# A nanobody interface, substitution by substitution

The target was a reverse transcriptase zinc-binding domain-containing protein from Paniceae.

Target sequence: MSRQWPCNPVCSLCNQEQETAAHLVLHCSFARQVWERMEEWTQQLVRLPENGIEIVDWWQKELVQLPKKTRKLKAAMMMYCAWNLLKERNRRVFEQKIKNPAEVMQEIKLEVDTRKLACGGPEFS

Starting nanobody: QVQLVESGGGLVQAGGSLRLSCAASGFTSIPLIMAWYRQAPGKEREWVAAIFVFLDSTKYADSVKGRFTISRDNAKNTVYLQMNSLKPEDTAVYYCYVMSNRMYWGQGTQVTVSA

This is the structural model for those sequences.
Amino acid sequence: MSRQWPCNPVCSLCNQEQETAAHLVLHCSFARQVWERMEEWTQQLVRLPENGIEIVDWWQKELVQLPKKTRKLKAAMMMYCAWNLLKERNRRVFEQKIKNPAEVMQEIKLEVDTRKLACGGPEFS
Amino acid sequence: QVQLVESGGGLVQAGGSLRLSCAASGFTSIPLIMAWYRQAPGKEREWVAAIFVFLDSTKYADSVKGRFTISRDNAKNTVYLQMNSLKPEDTAVYYCYVMSNRMYWGQGTQVTVSA
Repeated sequence: MSRQWPCNPVCSLCNQEQETAAHLVLHCSFARQVWERMEEWTQQLVRLPENGIEIVDWWQKELVQLPKKTRKLKAAMMMYCAWNLLKERNRRVFEQKIKNPAEVMQEIKLEVDTRKLACGGPEFS
Repeated sequence: QVQLVESGGGLVQAGGSLRLSCAASGFTSIPLIMAWYRQAPGKEREWVAAIFVFLDSTKYADSVKGRFTISRDNAKNTVYLQMNSLKPEDTAVYYCYVMSNRMYWGQGTQVTVSA
């Protein structure tokens, strides 16, 4: 009889819950610390994800009925944060290297600054 | 069921080109990120290129900038990696990666660049 393993591995960011995409990106305690920093840095443009929401529902809900310019800006910030959480997860899994939430936030800020130079993005302090 | 099928790998001499394809099927949610990763023998898996679907924008690892191009055909649910000016250092198994409501990996396709 095959050995019983959890359906999903434990999340490498928080080491506390089973990993799903929604957990990793939105609901993990590590992820929430990064989203809290994003919320503060973007002056509430990006908001801490609602508990239990699925990624596609979250994406649609946060971006509905916004002016086109605001929607593009907010979507970019949400995607950079999600991408950097994914990169950190993969760094831990494949490279066995770790950044804390503040370091992940710094990477997000660097990516936003680089995008701003190319595309005229937002300026946050 | 979600399936990611890579193709286009093979053996090529240095300076040559290959185009990788990843056909994605079975998705019920719109992809957020589509990407290529690679793993060389004895090394850790690393990202190569990514497309941020809602931003219609791309990012590349420094080691491949100017040589590789990621693109997609949303109508066919396919992502491509055009690899030019290939080097022996590009030898690896290349993996398609898609994030939507879950994270999905392809089985990989071998790329071998001979000197």

All structures and binding outcomes here were computed, not measured.

## Around CDR1 and CDR3

The first candidate made the substitution I33S (numbering is sequential along each chain). The binder's Ile33, in CDR1, had rested against target Met79, Trp83 and Leu86. Per the model, binding moved downward relative to the starting design, which remained the running best. No reliable pose emerged, but a small, polar serine probably covered this hydrophobic patch poorly.

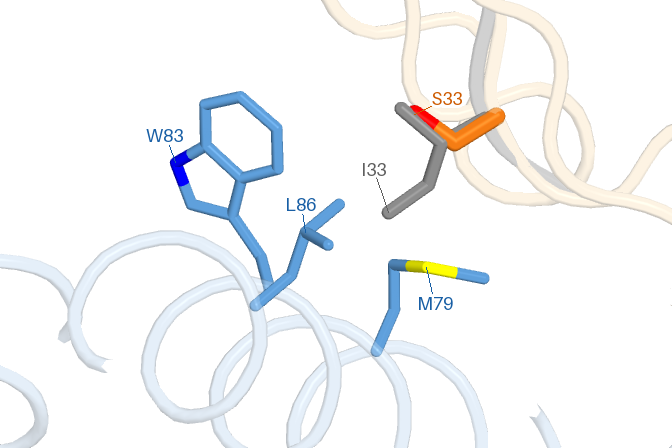
I33S is laid onto the earlier design's pose, with the old side chain gray, the new one orange, and target Met79, Trp83 and Leu86 blue. Throughout, dashed lines are the polar contacts of just the one model drawn; a bond that most other predictions lack is treated as absent in the text.

S29L changed a CDR1 serine that had no consistent target contact. The computed call was that binding went down. The candidate could not be placed with confidence, and the contacts offered no explanation.

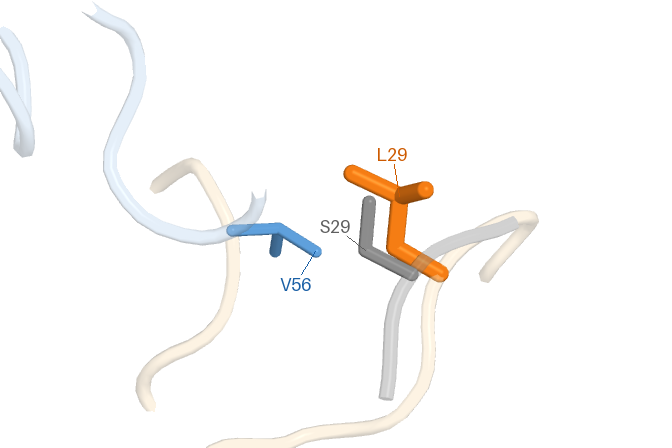
S29L is shown with target Val56.

Y97R replaced a CDR3 tyrosine that lay against target Leu86. The predicted verdict was destabilizing for binding. The new pose was uncertain, though a charged arginine would plausibly be a poor neighbor for leucine.

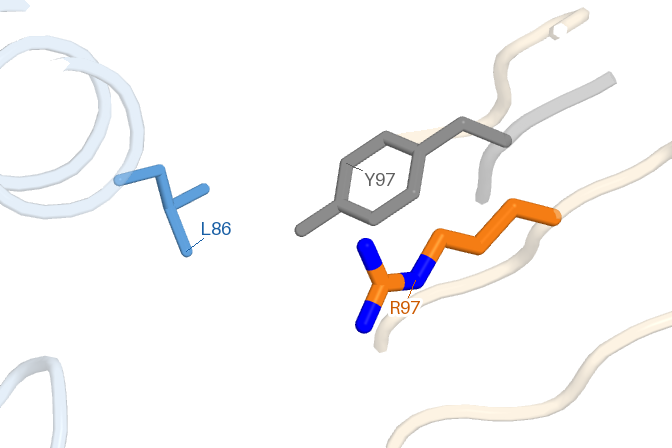
Y97R is shown with target Leu86.

R102P removed a CDR3 arginine that hydrogen-bonded to target Asn8. In the model, this seemed to hurt binding, and no dependable pose resulted. Proline cannot donate a hydrogen bond and restricts the backbone, and either property might have mattered.

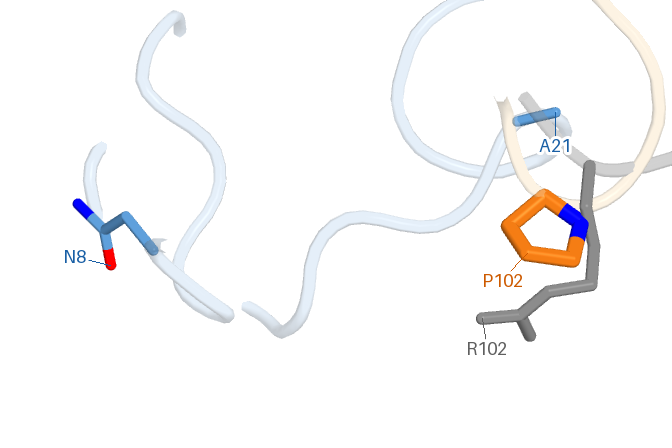
R102P is shown with target Asn8 and Ala21.

## CDR2 against the target helices

F52V+F54Y, also made on the starting design, changed two CDR2 residues. Phe52 had touched target Met79, Tyr80 and Trp83, while Phe54 had touched target Trp59. So edited, the nanobody was expected to bind less strongly. With no trustworthy pose and both substitutions made together, neither could be blamed alone.

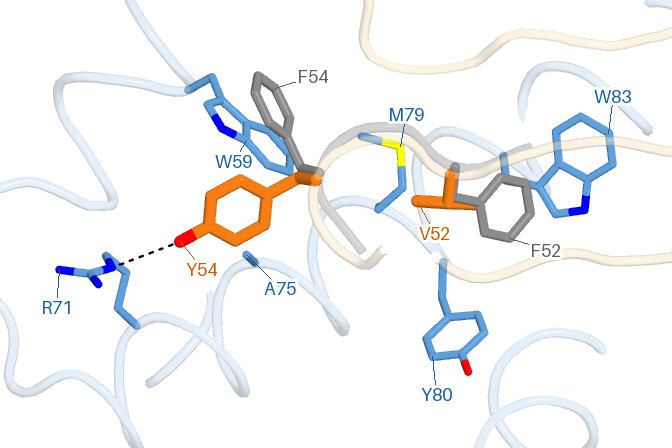
F52V+F54Y is shown with target Trp59, Arg71, Ala75, Met79, Tyr80 and Trp83.

F52L changed only the ring facing target Met79, Tyr80 and Trp83. Modelled binding moved upward, and this candidate became the running best. Leu52 kept the same partners, although binder Met103 lost touch with target Ala21. Leucine may have fitted this hydrophobic site more comfortably than a rigid ring, but the contacts alone did not explain the gain.

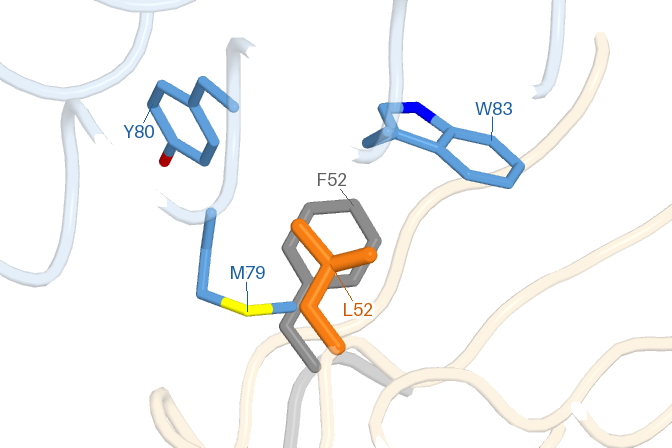
F52L is shown with target Met79, Tyr80 and Trp83.

L55V shortened a CDR2 leucine that nestled against target Ala75, Ala76, Met79 and Tyr80. The call was that predicted binding fell, so Leu55 stayed. Val55 touched target Trp59, Ala75 and Met79 but no longer reached Ala76 or Tyr80. Alanines leave shallow hollows on a helix, and filling this one probably required leucine's length.

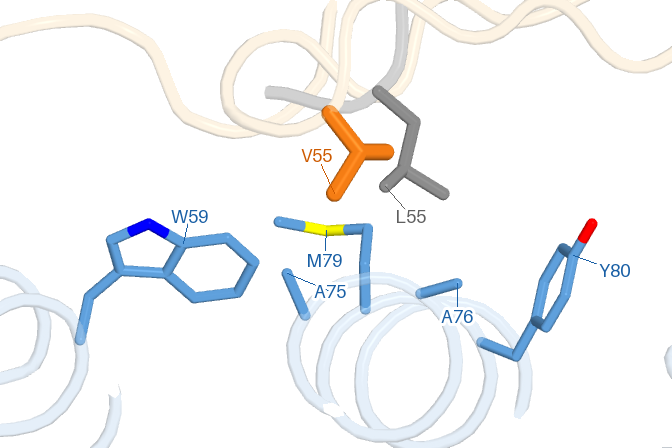
L55V is shown with target Trp59, Ala75, Ala76, Met79 and Tyr80.

F54W enlarged the CDR2 ring that now touched target Trp59 and Met79. The model judged it stabilizing for binding, and Trp54 joined Leu52 in the running best. The indole met target Ile55, Val56 and Trp59. Elsewhere, binder Trp47 reached target Lys87, and binder Met103 regained target Ala21. Broader hydrophobic coverage may have helped in this particular background.

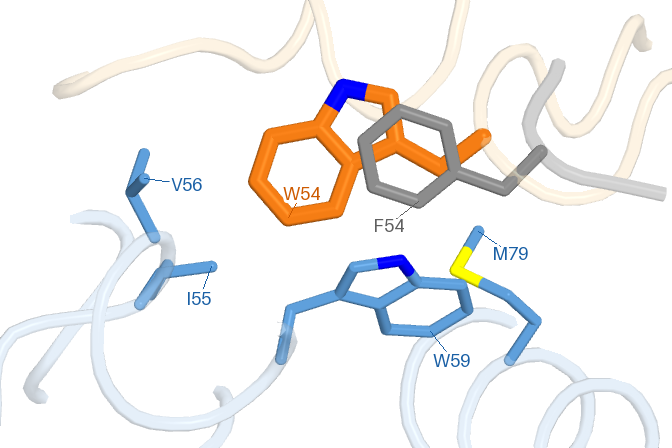
F54W is shown with target Ile55, Val56, Trp59 and Met79.

## CDR3 around target Leu86

Y97F+Y104F removed the hydroxyls from two CDR3 tyrosines. Tyr97 had leaned on target Leu86 and Asn90, whereas Tyr104 had only grazed target Trp5. The pair seemed to help predicted binding, and both were carried forward. Phe97 retained target Leu86, Phe104 had no lasting partner, and binder Met99 and Met103 lost target Val25 and Ala21, respectively. A less polar ring might have suited Leu86, but the contacts showed no clear gain, and neither substitution was tested alone.

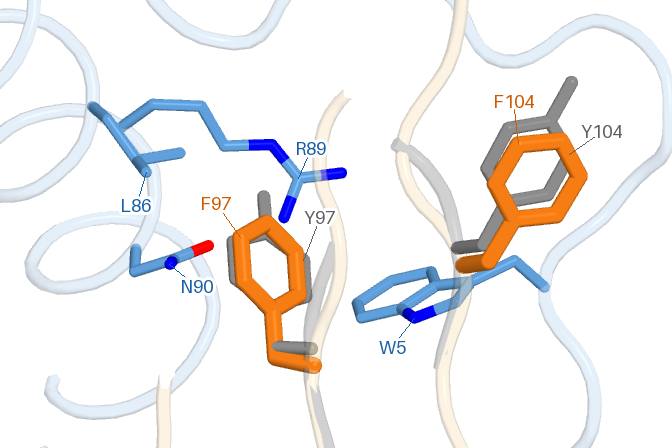
Y97F+Y104F is shown with target Trp5, Leu86, Arg89 and Asn90.

M99Y+M103F exchanged two CDR3 methionines for aromatic residues. Met99 had contacted target Ala21 and Leu86, and Met103 had contacted target Glu19 and Leu24. With these changes, the nanobody was predicted to bind far less strongly, so both methionines stayed. No convincing pose was found. Rigid rings may have fitted poorly where flexible chains could adapt, though either substitution could have been responsible.

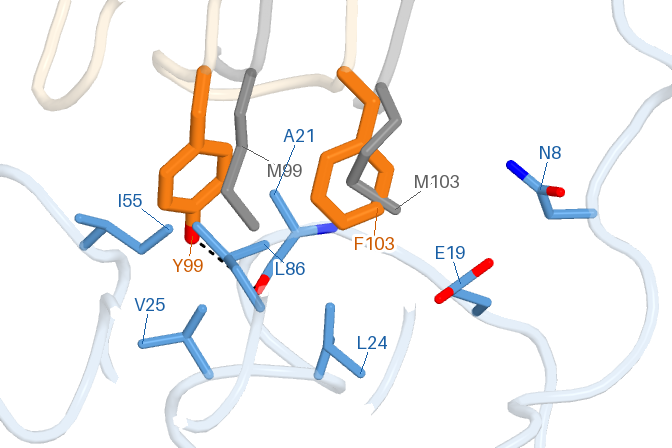
M99Y+M103F is shown with target residues including Glu19, Ala21, Leu24 and Leu86.

## CDR2 and its surroundings

L52M altered the CDR2 leucine lying against target Met79, Tyr80 and Trp83. Per the model, binding moved neither appreciably up nor down, and the running best kept Leu52. Met52 had the same partners, and added contacts elsewhere, such as binder Ile33 with target Met79, brought no evident benefit. The site apparently accepted either medium-sized hydrophobic chain.

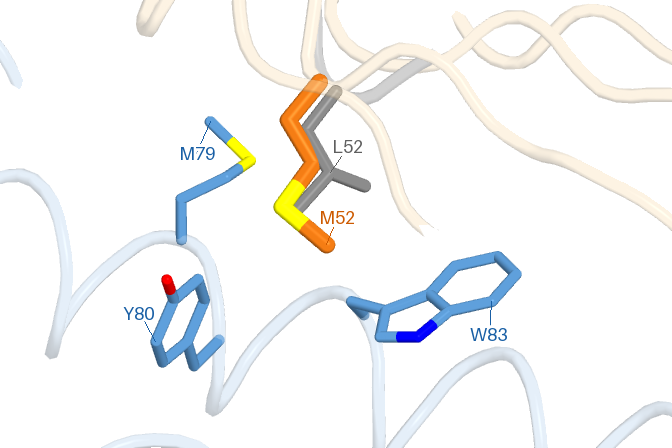
L52M is shown with target Met79, Tyr80 and Trp83.

W54V replaced the CDR2 indole, which by then spanned target Ile55, Val56, Trp59 and Met79. The computed call was that binding dropped sharply, and the candidate was set aside. Val54 reached only Trp59, probably leaving much of the patch uncovered. A salt bridge between binder Lys59 and target Glu111 also disappeared, as did binder Trp47's contact with target Lys87.

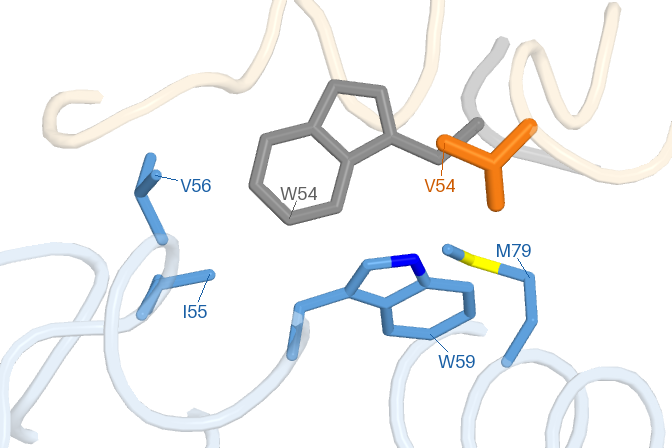
W54V is shown with target Ile55, Val56, Trp59 and Met79.

L55A changed the CDR2 leucine covering target Ala75, Ala76, Met79 and Tyr80. The predicted verdict was strongly destabilizing for binding, so Leu55 was again retained. The new alanine touched only Met79, and binder Lys59 lost its salt bridge to target Glu111. Alanine cost more than valine had in an earlier background, supporting the inference that this position needed reach.

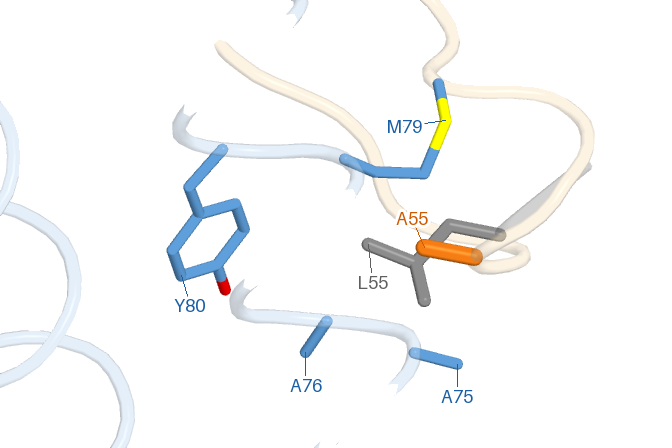
L55A is shown with target Ala75, Ala76, Met79 and Tyr80.

W54F put phenylalanine back where tryptophan touched target Ile55, Val56, Trp59 and Met79. In the prediction this seemed to help binding, and it became the running best. Phe54 kept all those partners but Val56, while binder Ile33, Leu55 and Met99 gained target Met79, Trp59 and Val25, respectively.

The opposite swap had been favored before Y97F+Y104F entered the design. The preference between the rings may therefore have depended on the rest of the binder, or reflected variability in the predictions. Neither ring was consistently superior.

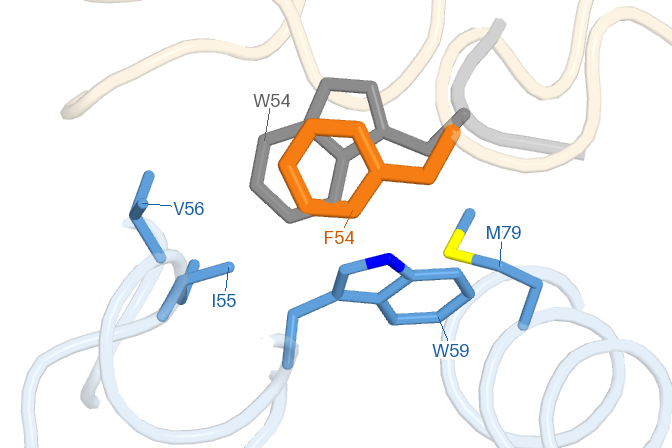
W54F is shown with target Ile55, Val56, Trp59 and Met79.

F54W+M99Y combined substitutions in CDR2 and CDR3. Phe54 had touched target Ile55, Trp59 and Met79, and Met99 had touched target Ala21, Val25 and Leu86. Edited this way, the nanobody was expected to bind much less strongly, and neither change was kept.

Trp54 met target Ile55, Val56 and Trp59. Tyr99 kept methionine's partners, added target Leu24 and hydrogen-bonded to the backbone of target Ala21, but binder Asn101 lost its own backbone hydrogen bond to Ala21. New contacts thus did not guarantee a better prediction. M99Y had now appeared in two large losses, making it the likelier culprit, although it was never isolated.

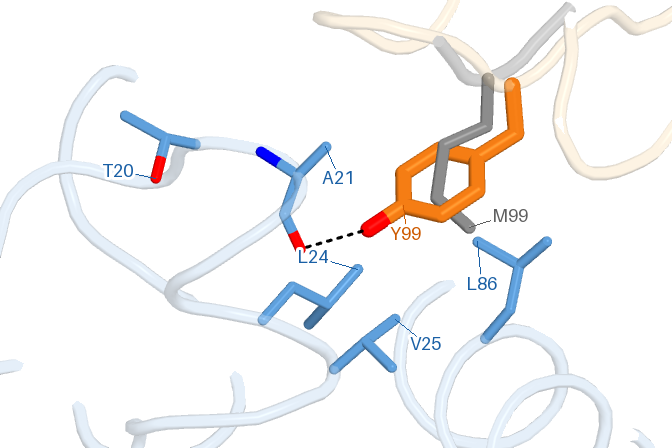
M99Y is shown with target Thr20, Ala21, Leu24, Val25 and Leu86.

F54D placed a carboxylate where the CDR2 ring met target Ile55, Trp59 and Met79. Modelled binding moved downward, leaving the running best unchanged. The pose shifted, with Asp54 touching and hydrogen-bonding to target Trp59 and forming a salt bridge with target Arg71. Binder Asn101 traded its bond with target Ala21 for bonds to the backbone of target Ile55 and Val56, and binder Met99 lost target Leu86. The new polar interactions apparently did not repay the lost hydrophobic packing.

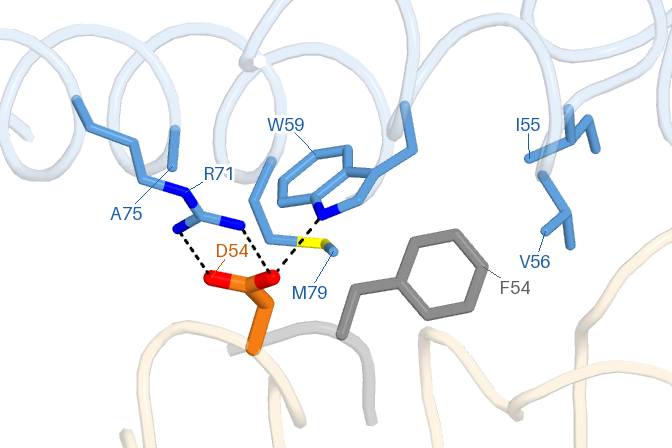
F54D is shown with target Ile55, Val56, Trp59, Arg71, Ala75 and Met79.

S57D changed a CDR2 serine with no persistent target partner. The call was that predicted binding stayed about flat, and Ser57 remained. Asp57 formed a hydrogen bond with target Tyr80 and a salt bridge with target Arg115, and binder Lys59 also hydrogen-bonded to Tyr80. The cost of stripping water from these polar groups may have cancelled the benefit.

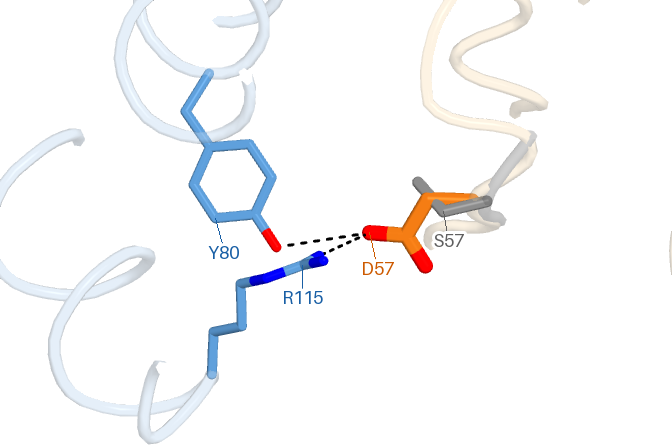
S57D is shown with target Tyr80 and Arg115.

## The whole interface

The best design overall carried F52L+Y97F+Y104F. It was predicted to bind far better than the start, with a confidently modelled interface.

Final nanobody: QVQLVESGGGLVQAGGSLRLSCAASGFTSIPLIMAWYRQAPGKEREWVAAILVFLDSTKYADSVKGRFTISRDNAKNTVYLQMNSLKPEDTAVYYCFVMSNRMFWGQGTQVTVSA

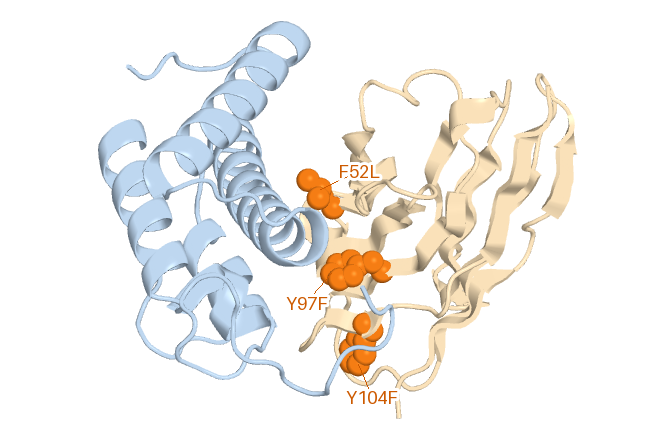
The final complex is shown with the target pale blue, the binder pale orange, and side chains that differ from the start as orange spheres.

The predictions favored hydrophobic coverage of the target's helices, especially around Trp59, Met79, Tyr80, Trp83 and Leu86. On the binder, that meant isoleucine at 33, leucine or methionine at 52, an aromatic ring at 54 and leucine's full reach at 55. In CDR3, they favored Phe97 and Phe104 as a pair, with Met99, Arg102 and Met103 retained. Binder framework residues Tyr37, Trp47 and Trp105 also contacted the target but were never varied.

The predictions argued against small or polar side chains at the hydrophobic sites, charge at binder positions 54 and 97, leucine at 29, proline at 102 and the combinations containing Tyr99. Well-fitted nonpolar packing appeared to matter more to this target than added hydrogen bonds or salt bridges.